# An antibody interface on a Paenibacillus DNA-binding protein

The chemical problem at this site is its mixed surface. Small hydroxyl and amide side chains lie along loops and short helices, an exposed glycine offers little but backbone, and a glutamate sits among hydrophobic residues. A binder has to meet all of these in one orientation. The target is a DNA-binding protein from Paenibacillus, possibly just one domain, and the binder is an antibody Fv. All structures and binding effects described here come from computation, with no measurement behind them.

Target: MSQTSIPLPKTSRPAERAMNHVGITTLNQLTSVTEAELLRLHGMGPKAIRILKASLEEHGLTFANAKE

Starting design: VH: EVQLVQSGAEVKKPGESLKISCKGSGYSFTDYYISWVRQMPGKGLEWMGFINVFNSDTNYAPSFQGQVTISADKSISTAYLQWSSLKASDTAMYYCARNAIKALGLAMDSWGQGTLVTVSS VL: DIQMTQSPSSLSASVGDRVTITCRASQSIDDWLAWYQQKPGKAPKLLIYAADNLESGVPSRFSGSGSGTDFTLTISSLQPEDFATYYCQQYYSTPYTFGQGTKVEIK

The two are predicted to dock like this:
Amino acid sequence: MSQTSIPLPKTSRPAERAMNHVGITTLNQLTSVTEAELLRLHGMGPKAIRILKASLEEHGLTFANAKE
Amino acid sequence: EVQLVQSGAEVKKPGESLKISCKGSGYSFTDYYISWVRQMPGKGLEWMGFINVFNSDTNYAPSFQGQVTISADKSISTAYLQWSSLKASDTAMYYCARNAIKALGLAMDSWGQGTLVTVSS
Amino acid sequence: DIQMTQSPSSLSASVGDRVTITCRASQSIDDWLAWYQQKPGKAPKLLIYAADNLESGVPSRFSGSGSGTDFTLTISSLQPEDFATYYCQQYYSTPYTFGQGTKVEIK
Repeated sequence: MSQTSIPLPKTSRPAERAMNHVGITTLNQLTSVTEAELLRLHGMGPKAIRILKASLEEHGLTFANAKE
Repeated sequence: EVQLVQSGAEVKKPGESLKISCKGSGYSFTDYYISWVRQMPGKGLEWMGFINVFNSDTNYAPSFQGQVTISADKSISTAYLQWSSLKASDTAMYYCARNAIKALGLAMDSWGQGTLVTVSS
Repeated sequence: DIQMTQSPSSLSASVGDRVTITCRASQSIDDWLAWYQQKPGKAPKLLIYAADNLESGVPSRFSGSGSGTDFTLTISSLQPEDFATYYCQQYYSTPYTFGQGTKVEIK
């Protein structure tokens, strides 16, 4: 069993659908995504972002940095 | 270093079965999808389908649905493409590629070297 | 299914030329468009994702533009190593689909 894939934390049904639509099913995949990108998804709100951010930090991970 | 290493070339007859492999290394295999892409001799690229290695969900292009099986064994970081009964029209180069999240979409950012499958009488 | 149509199907150009390849989607794909380069006997290589983002390690002479249905790949100063076939590919929705390819030959 791989030790590097961490499942997504519980958020909301709209946020889960938004992430599944773009192929995000693991917490580790979010390190390739900026907060701003994720917020643009239909169904993704600030509460879901806070939950994801907290879970990332708990595992020593972060969202990708935005490129200027 | 991200690598996808495919199994070697195959020469088969119509009606035979075949399973070709794609082994990933240098990255967390279960955090990416694996696509299979066909290139018939002298032709362009055709997406056949992919598998989400994390949960084993598959998606096939309509023309390949029911014609091939895509699977993975995450314990050995390997994806497979399988035919139960090959046809001469299956003669092609077959690539695996990993799909990475690129600007919120599944772009194929790393490719295997290809497996040539020749099916002839 | 979303059809991707490339133009031209082939071209010849001299080293140093500016080369433009176009790709048209049969419906809007927003900016979820990738460009791949395939050299003879080699696997494809990702050049551009999300219409205009350069993949790491790809020379800066390559650029992409467009959104919706009309997209371009530009090589600002063609080099001998750019002899290849180029494919656009939409990853907006499954089934993912490729254009038919554009073969670039160096004079």

Numbering runs sequentially along each chain, rather than by an antibody convention. Binder residues are marked heavy or light.

At the start, heavy T30 and D31 in CDR-H1 and heavy N52 and F54 in CDR-H2 meet the target's polar face, around S5 and T25 to Q29. Heavy Y33 and the CDR-H3 residues I101 and L106 surround target G23. Heavy L104 covers a patch formed by target V33, E37 and L41, and light W32 leans on target V22.

## The central glycine and the hydrophobic patch

Round 1 swaps heavy Y to D at position 33 and heavy L to R at position 104, for a large predicted loss against the start. The tyrosine rests on target G23 and hydrogen-bonds to its backbone, which a short aspartate probably cannot do. Arginine might pair with target E37, but it also brings charge to the nonpolar V33 and L41. The variant finds no reliable binding position, and either swap could be responsible.

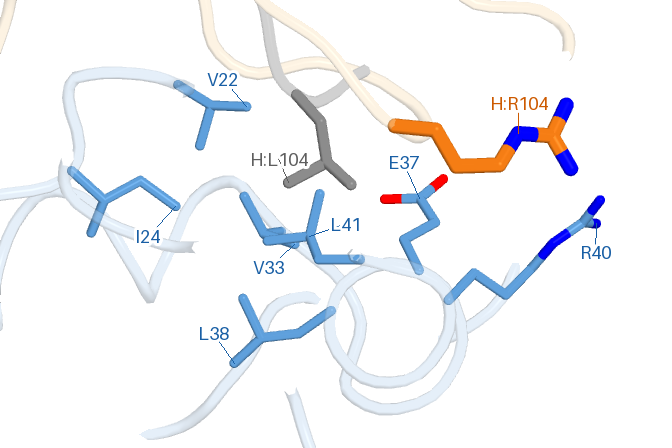
Heavy L to R at position 104 near target V33, E37 and L41, with the old side chain gray, the new one orange and target residues blue. Each close-up shows one of several predicted models, with close polar atoms joined by dashes; the text counts only contacts that most of the models share.

In round 2, heavy Y to L at position 33 and heavy L to E at position 106 are computed to be strongly unfavorable. Both original residues lie against target G23, and the model cannot place the variant with confidence. Leucine lacks the tyrosine's flat ring and hydroxyl, while glutamate would likely be buried without a compensating charge.

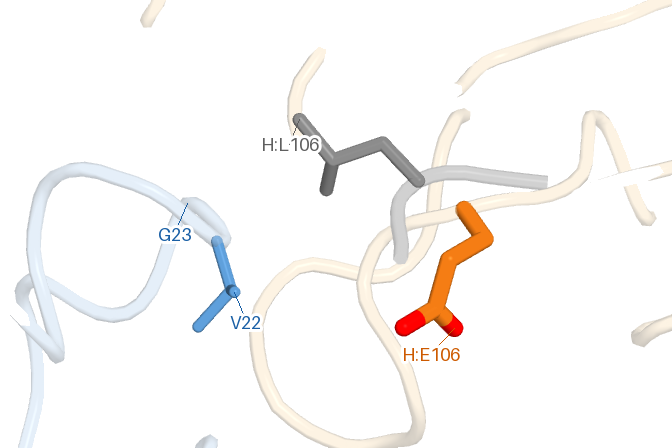
Heavy L to E at position 106 near target V22 and G23, laid onto the earlier design's pose.

Round 3 pairs heavy N to D at position 52 with heavy L to R at position 104, and predicted binding is much weaker. Aspartate keeps the shape of the asparagine that bonds to target T25, but adds charge and cannot donate a hydrogen bond. The docking is again uncertain. The recurring arginine is suspect, though it has not been tested alone.

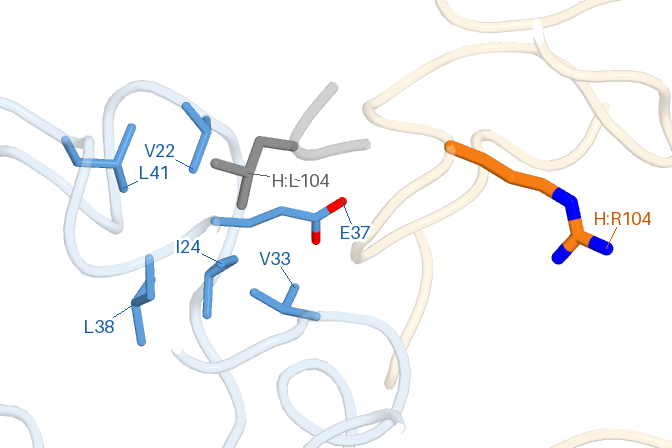
Heavy L to R at position 104 near target V33, E37 and L41, laid onto the earlier design's pose.

Round 4 makes heavy S to Y at position 28 and heavy L to V at position 104, which is expected to hurt badly. No dependable pose emerges. The serine only grazes target S5, where a ring may be too bulky. Valine is hydrophobic but may be too short to span target V33 and L41. The start remains the running best.

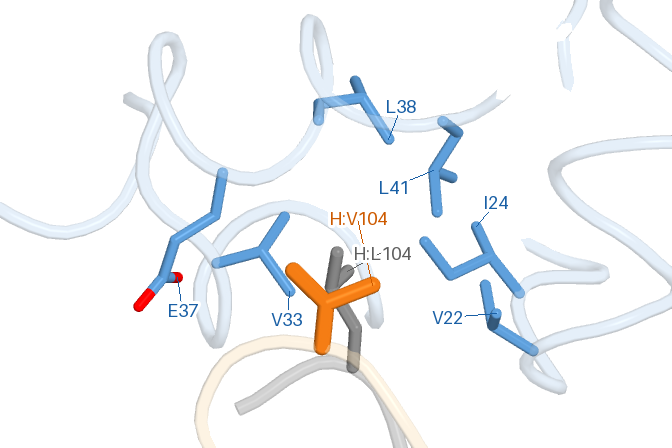
Heavy L to V at position 104 near target V33, E37 and L41.

## The edges of the site

Round 5 swaps heavy T to H at position 30 and light W to T at position 32, and the pair is predicted to be harmful. Histidine may not reproduce the threonine's short hydrogen bond to target S5, and the new light-chain threonine offers target V22 far less surface than tryptophan. With the pose unresolved, the two effects cannot be separated.

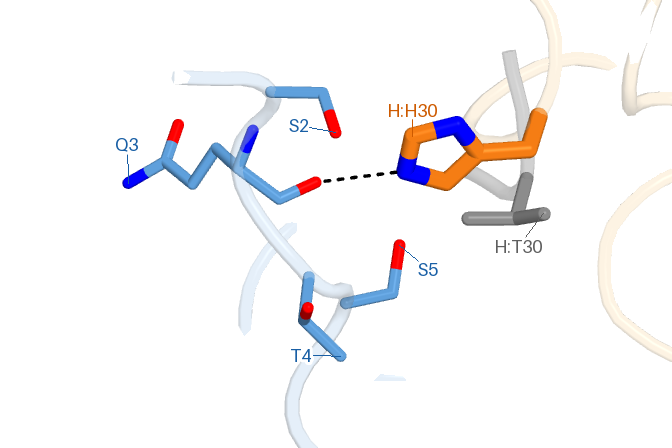
Heavy T to H at position 30 near target Q3, T4 and S5.

Round 6 combines heavy Y to F at position 27 with heavy A to R at position 103, for a predicted gain. Heavy position 27 has no lasting target contact in either form. The alanine only brushes target E37, whereas arginine forms a salt bridge with it, despite the like charge of target R40 nearby. Heavy I101 also reaches target S32, and heavy G105 gains a backbone-to-backbone hydrogen bond with target V22. Heavy D31 loses its packing against target S5, and heavy Y33 its bond to target G23. The salt bridge may contribute, but so may these wider shifts. Both swaps enter the running best.

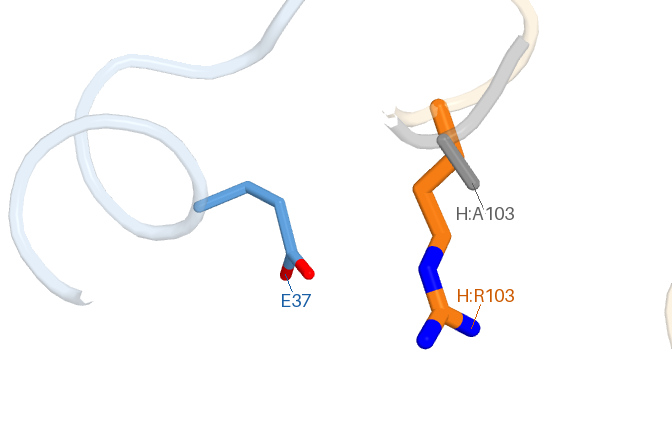
Heavy A to R at position 103 beside target E37.

## The surfaces around P7 and V22

With round 7, heavy F to L at position 54 and heavy G to L at position 105, predicted binding is far weaker. The phenylalanine lies across target S5, P7 and T26, and leucine may cover that surface poorly. The glycine's backbone bonds to target V22, a close approach that a side chain could obstruct. The complex has no well-defined arrangement.

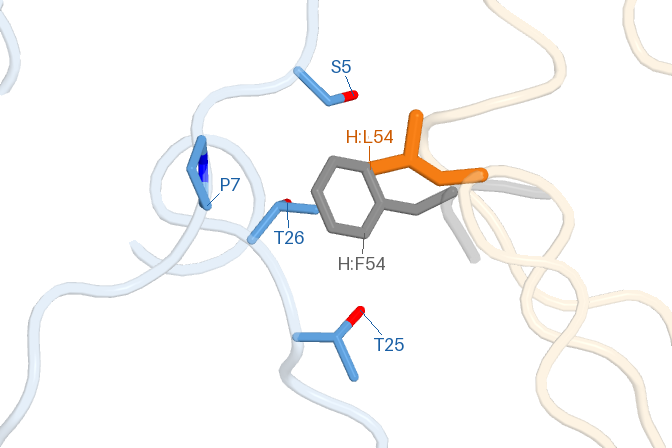
Heavy F to L at position 54 near target S5, P7 and T26.

Round 8 tries heavy F to T at position 54 and heavy G to W at position 105. This is computed to be highly unfavorable, again without a trustworthy pose. Threonine gives up the ring against target P7, while tryptophan may crowd target V22 or distort CDR-H3.

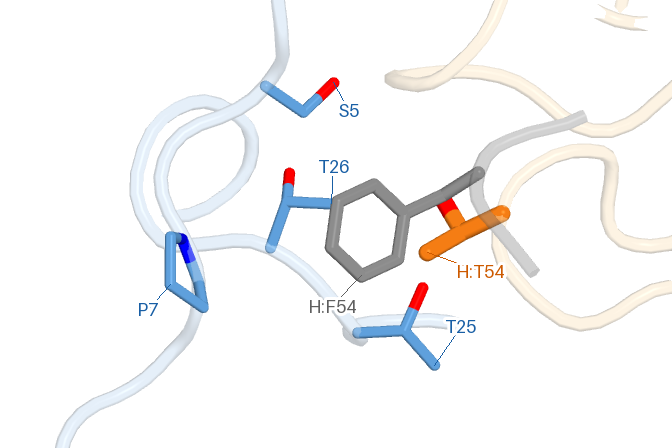
Heavy F to T at position 54 near target S5, P7 and T26.

In round 9, heavy L to M at position 104 and light W to L at position 32 are predicted to be helpful. Methionine keeps the leucine's contacts with target V22, V33, E37 and L41 and extends to L38. A long, flexible, uncharged chain plausibly fits this patch better than short valine or charged arginine. Light L32 lets go of target V22, and heavy G105 loses its backbone bond there, so neither contact appears essential. Neither swap is isolated, and both carry forward.

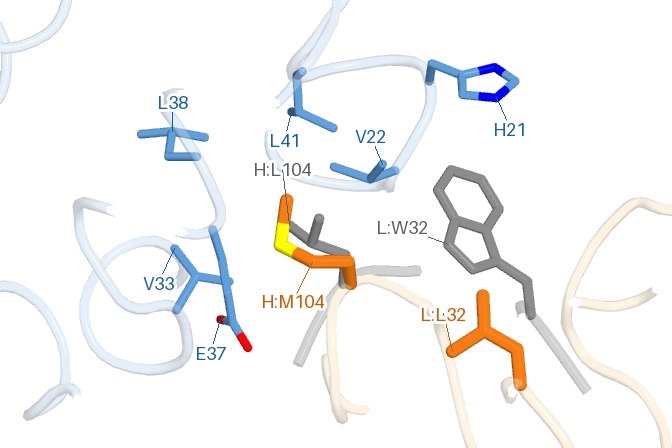
Heavy L to M at position 104 and light W to L at position 32 near target V22, V33, L38 and L41.

## The polar cluster at S5, T26 and Q29

Round 10 swaps heavy D to T at position 31 and heavy G to M at position 105, for a steep predicted loss. The aspartate hydrogen-bonds to target S5 and T26 and rests against N28, while its backbone bonds to S5 and Q29. Threonine probably cannot bridge the same hydroxyls, and the variant is not reliably placed. The glycine now only skims target V22, so its contacts reveal little about methionine's share.

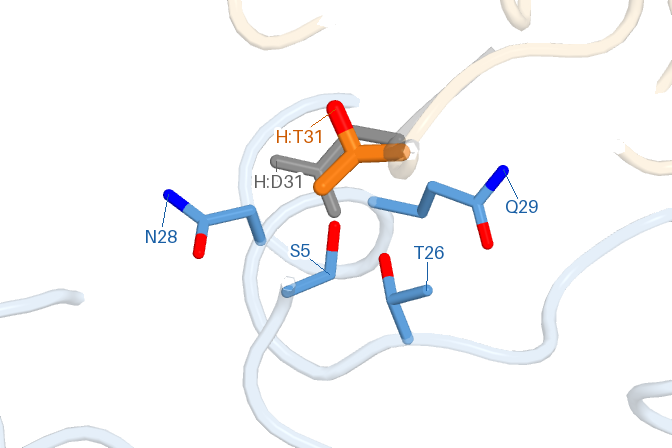
Heavy D to T at position 31 near target S5, T26 and Q29, laid onto the earlier design's pose.

Round 11 brings heavy D to R at position 31 and heavy I to V at position 101, and is expected to hurt severely. Arginine puts a long hydrogen-bond donor where a compact acceptor sits. Valine trims the side chain that fits against target I24, Q29 and S32. Either could explain why the pose becomes uncertain.

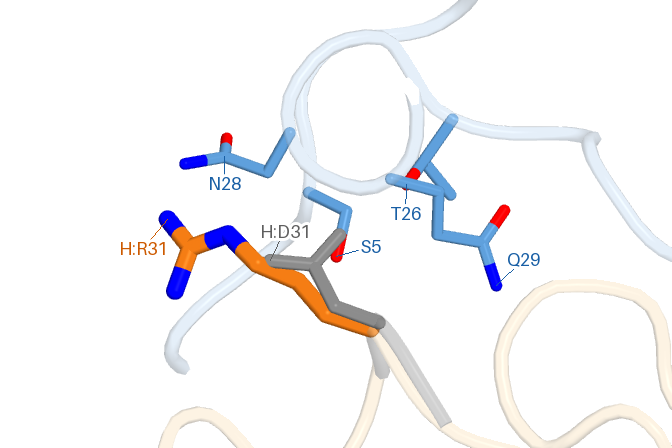
Heavy D to R at position 31 near target S5, T26 and Q29, laid onto the earlier design's pose.

For round 12, heavy D to K at position 31 and heavy Y to K at position 33, predicted binding is much weaker. The lysines replace both the carboxylate at target S5 and T26 and the ring over G23, where there is no acidic partner for them. No convincing complex forms in the model.

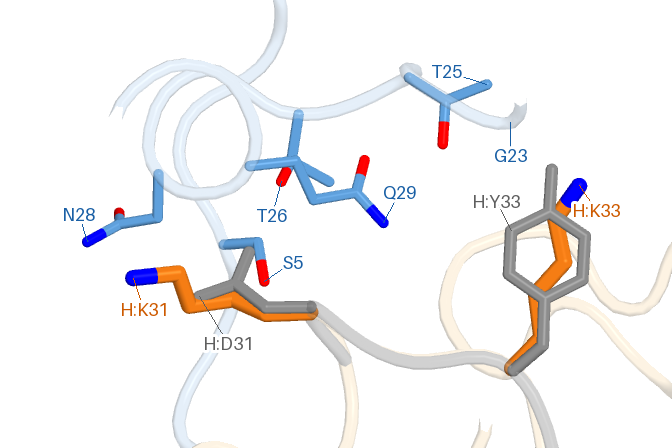
Heavy D to K at position 31 and Y to K at position 33 near target S5, G23 and T26, laid onto the earlier design's pose.

## CDR-H3 and its neighbors

Round 13 swaps heavy R to H at position 103 and heavy G to I at position 105, and is predicted to be very harmful. The pose is unresolved. Histidine, shorter and mostly neutral, is unlikely to keep the salt bridge to target E37. However, every replacement of this glycine has accompanied a large predicted loss, suggesting that the loop needs its small size or backbone freedom.

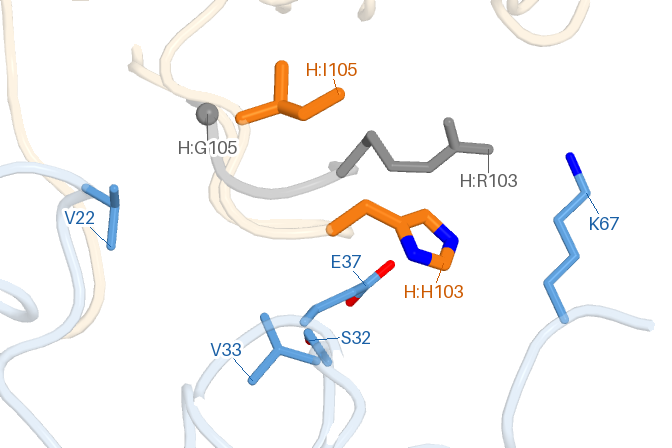
Heavy R to H at position 103 and G to I at position 105 near target V22, V33 and E37.

Round 14, heavy F to Y at position 54 with heavy I to S at position 101, gives a large predicted loss and no settled docking. Tyrosine keeps the ring over target P7, though its hydroxyl may not fit. Serine is the more drastic change, removing most of the nonpolar surface against target I24, Q29 and S32.

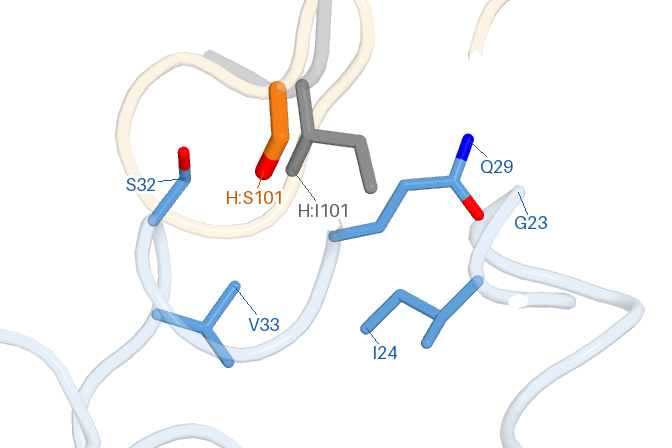
Heavy I to S at position 101 near target I24, Q29 and S32.

In round 15, heavy F to L at position 54 and heavy I to L at position 101 are computed to be strongly unfavorable. Both positions stay hydrophobic, yet the binding position is doubtful. Shape probably matters, whether the flat ring on target P7 or isoleucine's branching beside target I24.

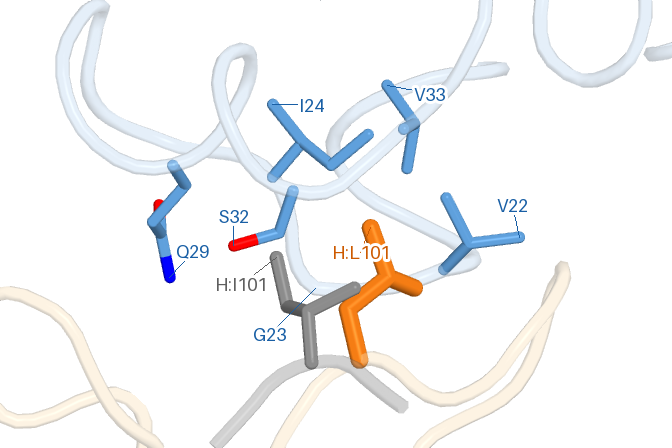
Heavy I to L at position 101 near target I24, Q29 and S32.

Round 16 swaps heavy Y to H at position 32 and heavy R to G at position 103, and predicted binding is stronger. The tyrosine's faint contact with target Q29 disappears, as does the salt bridge to target E37, and glycine only grazes target V33. These local contacts do not explain the gain, though added freedom might help CDR-H3 settle. The salt bridge is dispensable in this setting, which casts more suspicion on the glycine swap in round 13. Both swaps are kept.

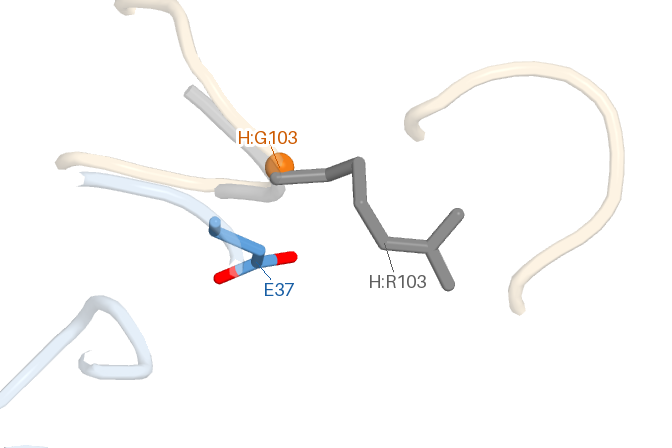
Heavy R to G at position 103 beside target E37.

## The whole interface

The round 16 design is the best overall, with a confidently modelled interface and predicted binding far stronger than the start. It carries heavy F27, H32, G103 and M104, and light L32.

Final design: VH: EVQLVQSGAEVKKPGESLKISCKGSGFSFTDHYISWVRQMPGKGLEWMGFINVFNSDTNYAPSFQGQVTISADKSISTAYLQWSSLKASDTAMYYCARNAIKGMGLAMDSWGQGTLVTVSS VL: DIQMTQSPSSLSASVGDRVTITCRASQSIDDLLAWYQQKPGKAPKLLIYAADNLESGVPSRFSGSGSGTDFTLTISSLQPEDFATYYCQQYYSTPYTFGQGTKVEIK

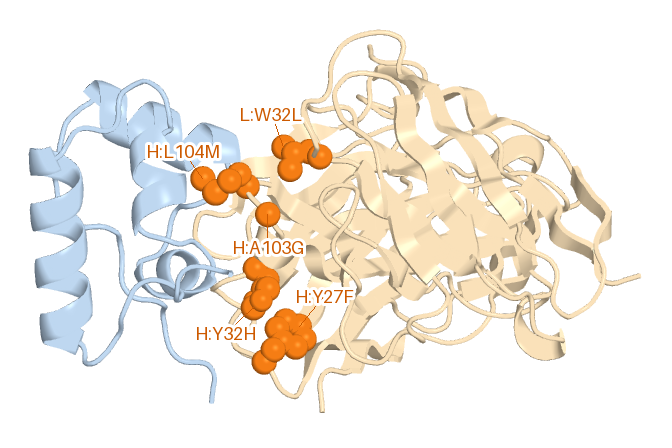
The final complex, with the target pale blue, the binder pale orange and side chains that differ from the start as orange spheres.

The predictions favor an interface carried by the heavy chain, although paired swaps leave each position's preference an inference. The polar face suits compact hydrogen-bonding residues: heavy T30 at target Q3 and S5, heavy D31 at S5, T26 and Q29, and heavy N52 at T25. Target P7 suits the flat ring of heavy F54. Target G23 is covered by heavy Y33, whose backbone-directed hydrogen bond is present in the final model, along with hydrophobic heavy I101 and L106. The patch at target V22, V33, E37 and L41 suits a long, uncharged side chain such as heavy M104.

The predictions leave room for change at heavy positions 27, 32 and 103 and light position 32, and do not require a salt bridge to target E37. They argue against charge at heavy 33, 104 or 106, replacing the acid at heavy 31, reshaping heavy F54 or I101, and adding bulk at heavy G105.